# Side-chain replacements in a minibinder against a Haladaptatus DUF7344 protein

The starting design is a helical, 67-residue minibinder directed at a DUF7344 domain-containing protein from Haladaptatus.

Target sequence: MTNSPNVSDDTTAQLDQIFDILAHNHRRHALSYLIARDDGVASITELLECVGESAPDGVTGDTDSESTKNLQLSLTHIHLPKMDAAGIIDYDTRSETAHYHETRRLEQYLALAEKIGVQG

Starting binder sequence: SSKLSAADLLIAAFRAVRNMFKRNKDDAGETSEKSIERLFKQAAPQLSDHIDPDIVEEAIEAFKELI

In silico complex, binder last:
Amino acid sequence: MTNSPNVSDDTTAQLDQIFDILAHNHRRHALSYLIARDDGVASITELLECVGESAPDGVTGDTDSESTKNLQLSLTHIHLPKMDAAGIIDYDTRSETAHYHETRRLEQYLALAEKIGVQG
Amino acid sequence: SSKLSAADLLIAAFRAVRNMFKRNKDDAGETSEKSIERLFKQAAPQLSDHIDPDIVEEAIEAFKELI
């Protein structure tokens, strides 16, 4: 059986990875949405809508279609693959869905960032 | 205008304090708790000035598990 999920000595490296994932607001918003789902699953369209709402409204002259395209490209080519490579989600490009893997330490720090962001 | 939110500052502070503790192996005369509080205030003074101190204290508590 292959299964070397032992990361006792790599716990600090996992923390570095978690903080790197949380360092971008679009990734934080996508994860907050996924965590709030009963099954931890969302389509790319749902994630795009969630992350697009966090962008500043009234962006000058920018059309929804072009802004949405740029956001969709970064979400699908950068953010979701990065979270998938970290083991935080499974990103299924065939079904265009993401599935969150419960990660208690990530949720702890994300919840703090959400609390402080509400005040700010 | 900038999009550097309080949440961005908090995560950056966690990373900065963690890096300082990785460098510093010597647990000299101060308790780990005091060292964390001092470094956190140093790394993110804007959080201390404008954010609910209860949330800042909660962040410090969560960070103690990294030590």

Binder helix 1 lies across target Phe19, Leu22, Ala23 and Ala113, forming salt bridges with Asp16, Asp20 and Arg28. Binder helix 4 runs along target Tyr109, Leu112, Lys115 and Ile116. All structures and binding outcomes here are computational estimates, and none has been measured.

Each trial modifies the parent sequence, the best design so far. Replaced residues always belong to the binder, and their contact partners to the target.

## Trial 1: Ala7Thr, Ile11Tyr, Leu47Ser

Ala7 touches target Ala113, Ile11 meets Leu22, Ala23 and Ala113, and Leu47 rests against Ile116. Predicted affinity falls sharply. No reliable binding arrangement emerges, perhaps because all three nonpolar contacts receive hydroxyl-bearing side chains of different size.

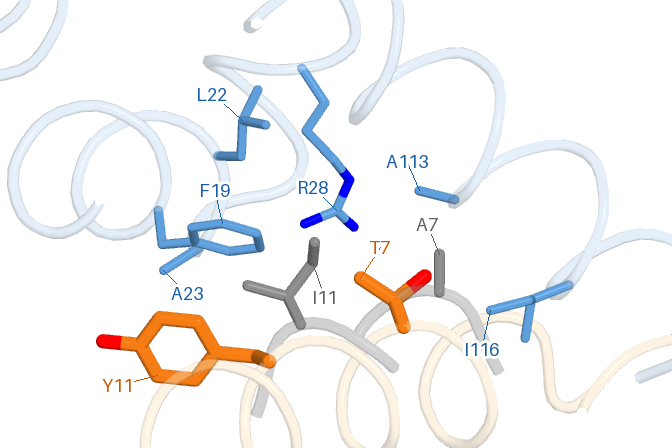
Ile11Tyr and Ala7Thr near target Leu22, Ala23 and Ala113, with old side chains gray, new ones orange and target residues blue. In every panel, a dashed line is a polar contact in that particular model; the text goes by what most predictions agree on, which may be fewer bonds.

## Trial 2: Ala6Leu, Arg18Leu, Ala62Leu

Ala6 touches target Ile116, and Ala62 makes a backbone hydrogen bond to Tyr109. Arg18 lies against Thr12, Asp16 and Phe19, hydrogen-bonding to the Thr12 backbone and pairing with Asp16. The variant is predicted to bind better and becomes the parent sequence.

Leu6 still meets Ile116, Leu18 trades the polar bonds for added contact with Leu15, and Leu62 spans Gln108, Tyr109 and Leu112. Binder Phe63 gains Tyr109, while binder Leu10 loses Ala113. Greater nonpolar burial probably helps, though no single leucine can be credited.

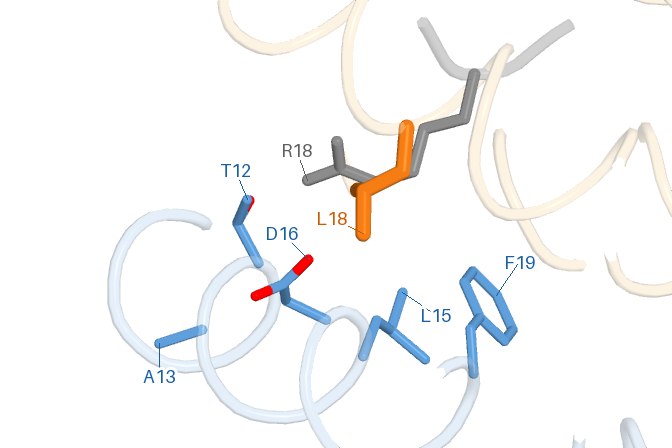
Arg18Leu beside target Thr12, Leu15, Asp16 and Phe19.

## Trial 3: Ala7Asn, Ile11Gln

Ala7 faces target Ala113, while Ile11 now sits among Phe19, Leu22 and Ala23. This pair comes out far behind in the prediction, with no dependable placement. Burying amides against a nonpolar surface probably leaves their hydrogen bonds unsatisfied.

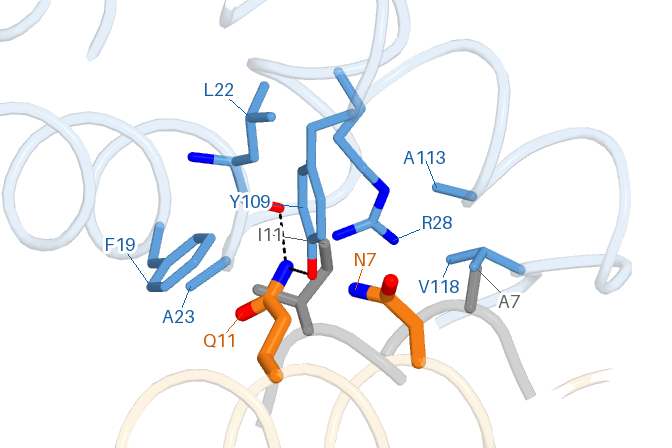
Ile11Gln and Ala7Asn near target Phe19, Leu22, Ala23 and Ala113.

## Trial 4: Leu10Met, Phe21Arg, Lys22Leu

Leu10 contacts target Leu112 and Ile116, Phe21 grazes Thr12, and Lys22 leans on Thr12. Binding is predicted to be much worse. Met10 adds Ala113, Arg21 brushes Val7, Leu22 keeps Thr12, and binder Phe63 loses Tyr109. These modest shifts do not explain so large a drop.

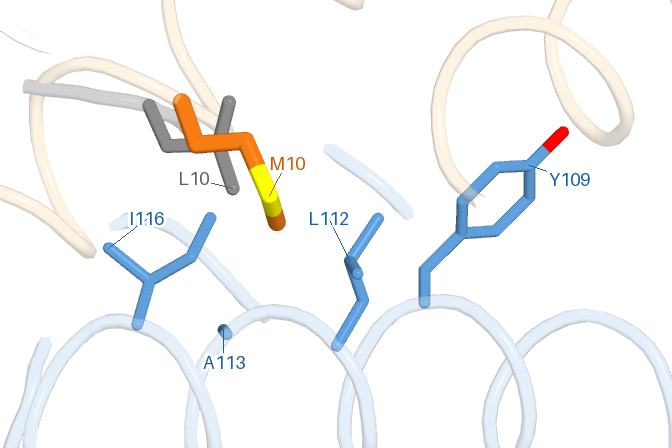
Leu10Met among target Tyr109, Leu112, Ala113 and Ile116.

## Trial 5: Ile11Ala, Leu18Phe, Glu65Lys

Ile11 covers target Phe19, Leu22 and Ala23, Leu18 covers Thr12, Leu15, Asp16 and Phe19, and Glu65 pairs with Arg105. Predicted affinity drops steeply, and the binder's position becomes uncertain. Ala11 may leave a cavity, Phe18 may crowd its site, and Lys65 may repel Arg105.

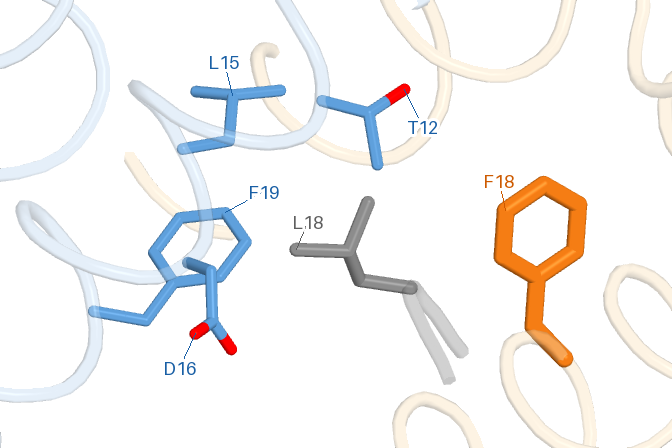
Leu18Phe laid onto the parent's pose, beside target Thr12, Leu15, Asp16 and Phe19.

## Trial 6: Leu62Ile, Leu66Phe

Leu62 lies against target Gln108, Tyr109 and Leu112, and Leu66 against Leu15. The variant comes out behind in the prediction. Ile62 keeps the same partners and Phe66 adds Thr11, so the cost may lie in shape, such as isoleucine's branching near the helix backbone.

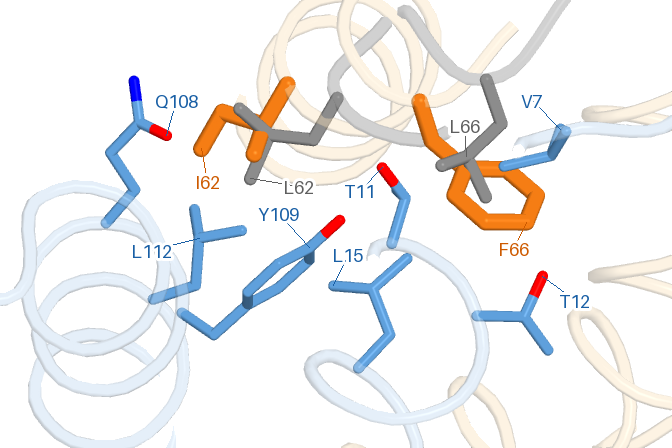
Leu66Phe and Leu62Ile near target Thr11, Leu15, Tyr109 and Leu112.

## Trial 7: Lys22His, Lys25Gln

Lys22 touches target Thr12, and Lys25 touches Asn6. Predicted affinity falls. His22 retains Thr12, but Gln25 finds no lasting partner. Losing positive charge near the target's acidic Asp9 and Asp16 may contribute.

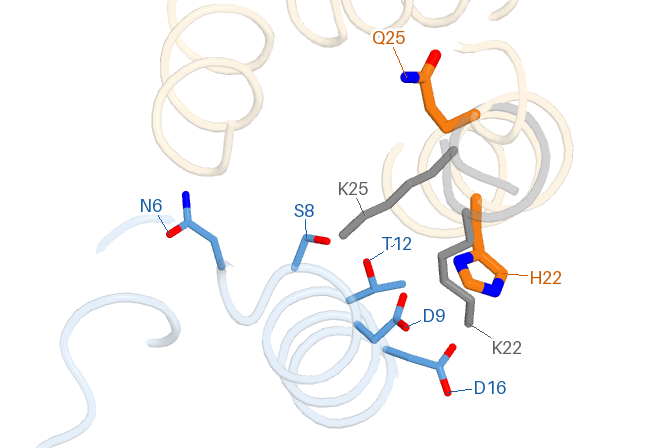
Lys22His and Lys25Gln near target Asn6, Asp9, Thr12 and Asp16.

## Trial 8: Arg15Asn, Leu62Asn

Arg15 lies over target Phe19 and forms a salt bridge with Asp20, while Leu62 contacts Gln108, Tyr109 and Leu112. The design is predicted to bind far worse, and no trustworthy complex results. Short, neutral asparagine probably replaces neither the charge pair nor the nonpolar cover.

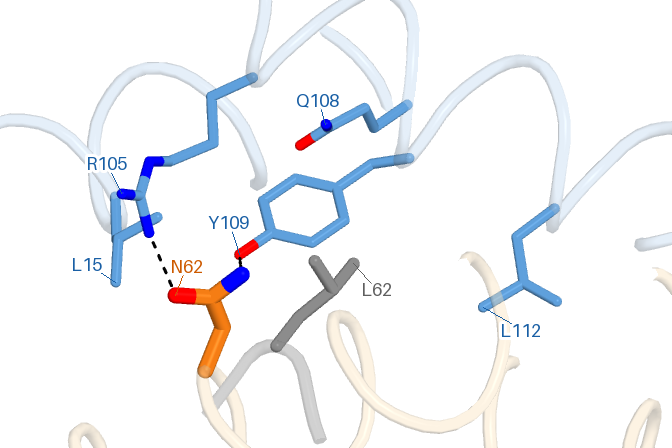
Leu62Asn beside target Gln108, Tyr109 and Leu112.

## Trial 9: Glu58Tyr, Ala59Trp, Phe63Ile

Glu58 rests on target Leu112 and pairs with Lys115, Ala59 skims Leu112, and Phe63 meets Phe19 and Tyr109. A large fall in predicted affinity follows, leaving the binding mode unresolved. Two new aromatic rings may overfill this edge, and the salt bridge is no longer possible.

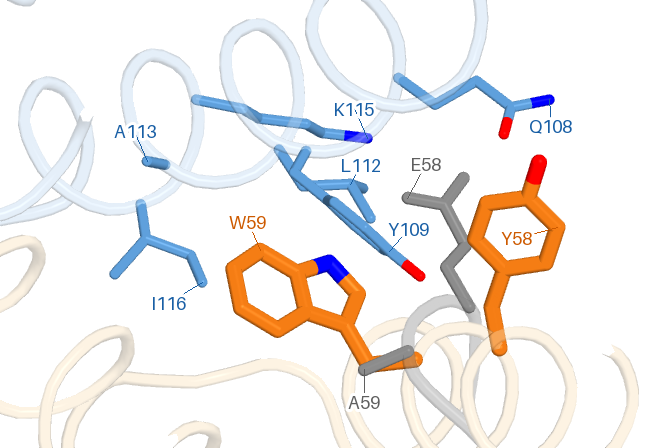
Ala59Trp and Glu58Tyr near target Leu112, Lys115 and Ile116.

## Trial 10: Glu58Lys, Leu62Glu

Glu58 pairs with target Lys115 and, like Leu62, touches Leu112. The prediction puts this variant far behind, without a credible docked position. Lys58 would face a like charge, and Glu62 would bring a carboxylate onto a largely nonpolar patch.

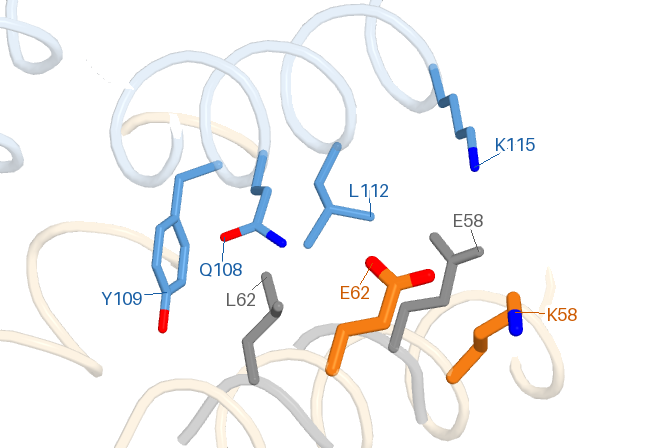
Leu62Glu and Glu58Lys laid onto the parent's pose, near target Tyr109, Leu112 and Lys115.

## Trial 11: Ala59Ile, Leu62Met

Ala59 makes only glancing contact with target Leu112, while Leu62 spans Gln108, Tyr109 and Leu112. Binding is predicted to be worse. Both new residues keep the same partners, so the contacts offer no clear explanation.

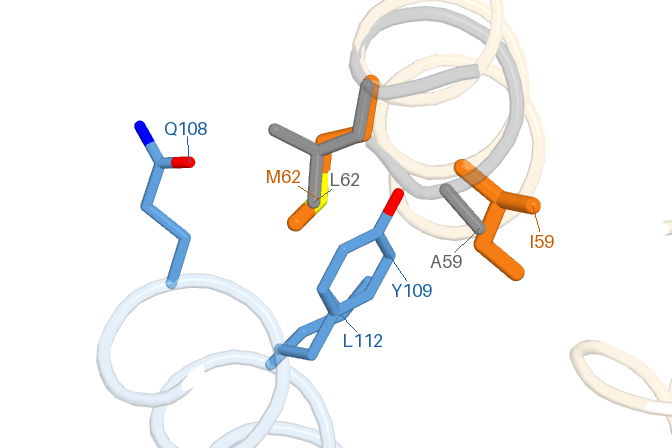
Leu62Met and Ala59Ile beside target Gln108, Tyr109 and Leu112.

## Trial 12: Phe14Leu, Phe63Leu

Both phenylalanines contact target Phe19 and Tyr109. Predicted affinity rises, and this variant becomes the parent sequence. Leu14 keeps both partners, whereas Leu63 only brushes Tyr109. Binder Leu10 regains Ala113, and binder Glu65 reaches Leu15. Less bulk in this shared space may let the helices settle closer to the target.

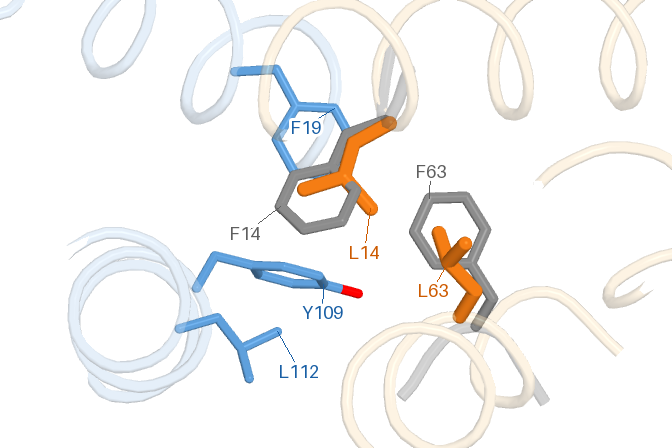
Phe14Leu and Phe63Leu beside target Phe19, Tyr109 and Leu112.

## Trial 13: Leu14Phe, Asn24Gln, Ile67Gln

Leu14 contacts target Phe19 and Tyr109, while Asn24 and Ile67 have no consistent partners. The variant comes out ahead in the prediction and becomes the parent sequence.

Phe14 keeps both contacts, and neither glutamine engages the target. Binder Leu63 and Glu65 now lie against Tyr109, while binder Leu10 again loses Ala113. One ring at 14 with leucine at 63 may fill the space best, although the glutamines could contribute indirectly.

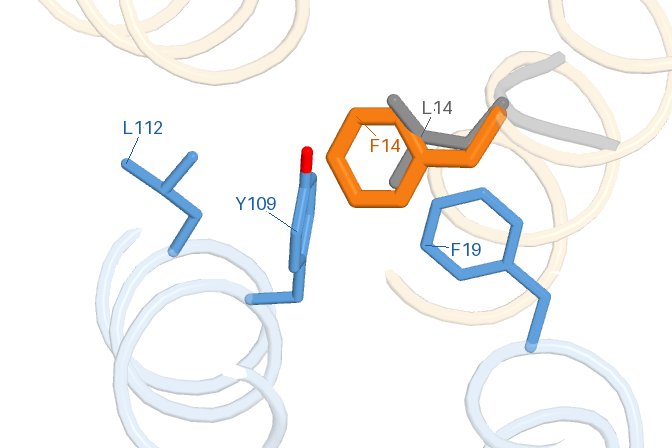
Leu14Phe near target Phe19, Tyr109 and Leu112.

## Trial 14: Ile51Thr, Glu58Ile

Ile51, in a loop, touches target Ile116, and Glu58 contacts Leu112 and pairs with Lys115. The result is predicted to bind much worse and cannot be placed with confidence. Reduced cover over Ile116, loss of the salt bridge, or both may be responsible.

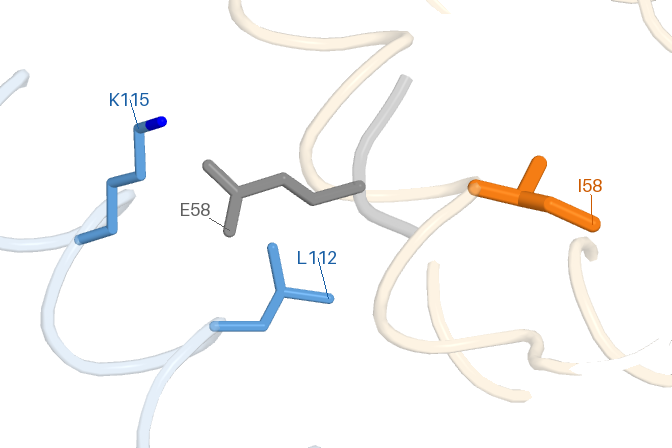
Glu58Ile beside target Leu112 and Lys115.

## Trial 15: Asp8Asn, Glu58Lys, Glu65Tyr

Asp8, Glu58 and Glu65 form salt bridges with target Arg28, Lys115 and Arg105, respectively. Glu65 also touches Leu15 and hydrogen-bonds to Tyr109. Predicted affinity falls a long way, and no convincing arrangement remains. Removing all three acids probably destroys the charge match with these basic residues.

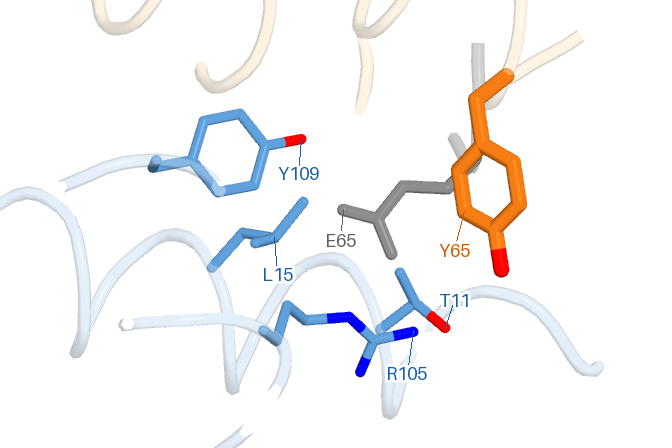
Glu65Tyr laid onto the parent's pose, near target Leu15, Arg105 and Tyr109.

## Trial 16: Lys25Arg, Ala28Gly, Asp49Arg

Lys25 now grazes target Ser8, while Ala28 and Asp49 make no persistent contact. Predicted affinity is essentially unchanged, and the parent sequence stays. Arg25 skims Thr12 and the other two remain unengaged, consistent with peripheral positions.

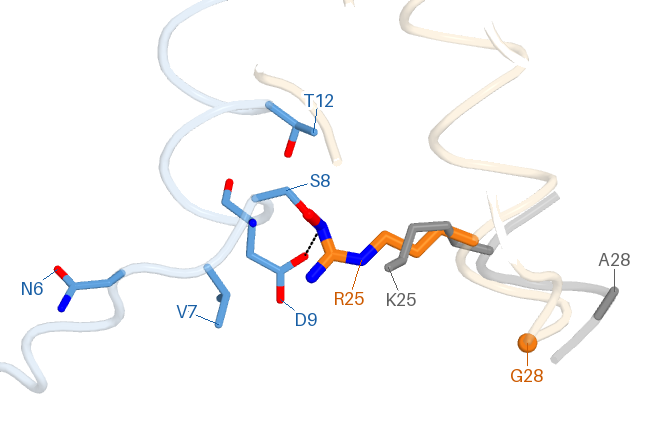
Lys25Arg and Ala28Gly, with target Asn6, Ser8, Asp9 and Thr12.

## Trial 17: Leu6Ile, Leu18Gln, Ile51Leu

Leu6 and Ile51 both touch target Ile116, and Leu18 covers Thr12, Leu15, Asp16 and Phe19. The variant lands far behind in the prediction, its placement uncertain. Gln18 offers neither leucine's nonpolar surface nor the original arginine's charge, though altered branching around Ile116 could also matter.

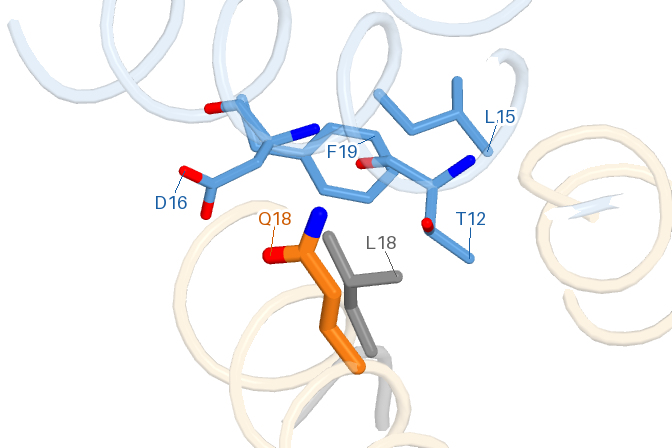
Leu18Gln laid onto the parent's pose, beside target Thr12, Leu15, Asp16 and Phe19.

## The final design

The best design comes from trial 13 and carries Ala6Leu, Arg18Leu, Asn24Gln, Ala62Leu, Phe63Leu and Ile67Gln. It is predicted to bind far better than the starting design, with a confidently modelled interface.

Final binder sequence: SSKLSLADLLIAAFRAVLNMFKRQKDDAGETSEKSIERLFKQAAPQLSDHIDPDIVEEAIELLKELQ

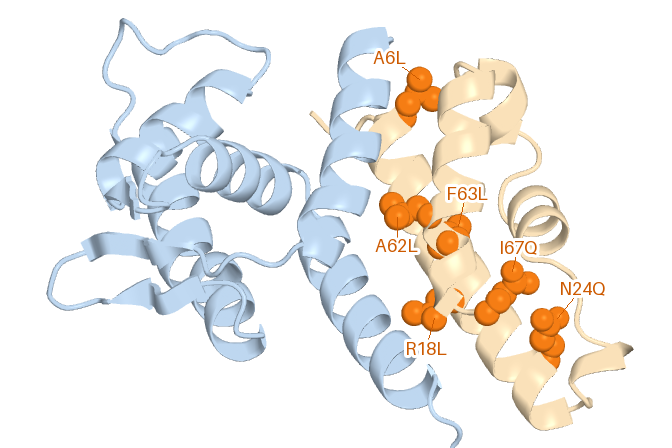
The final complex, with the target pale blue, the binder pale orange and side chains that differ from the start as orange spheres.

## What this target wants from a binder

The predictions favor a nonpolar center bordered by matched charges, although every trial combines replacements, so individual preferences are inferred. On binder helix 1, they favor small Ala7 against target Ala113, Ile11 against Leu22 and Ala23, Phe14 against Phe19 and Tyr109, and Leu18 over Leu15 and Phe19. Binder Leu6, Leu10, Ile51 and Ile55 surround target Ile116. On helix 4, leucine suits binder positions 62 and 63 beside target Tyr109, and position 66 beside Leu15.

At the rim, the favored designs keep binder acids at 8, 58 and 65, facing target Arg28, Lys115 and Arg105, and binder Arg15 facing Asp20. The predictions argue against removing or reversing these charges, placing polar side chains at binder positions 7, 11 or 62, and adding bulk at 59. Even conservative changes at 62 appear only in variants predicted to bind worse than their leucine-bearing parent, suggesting that shape matters as well as hydrophobicity.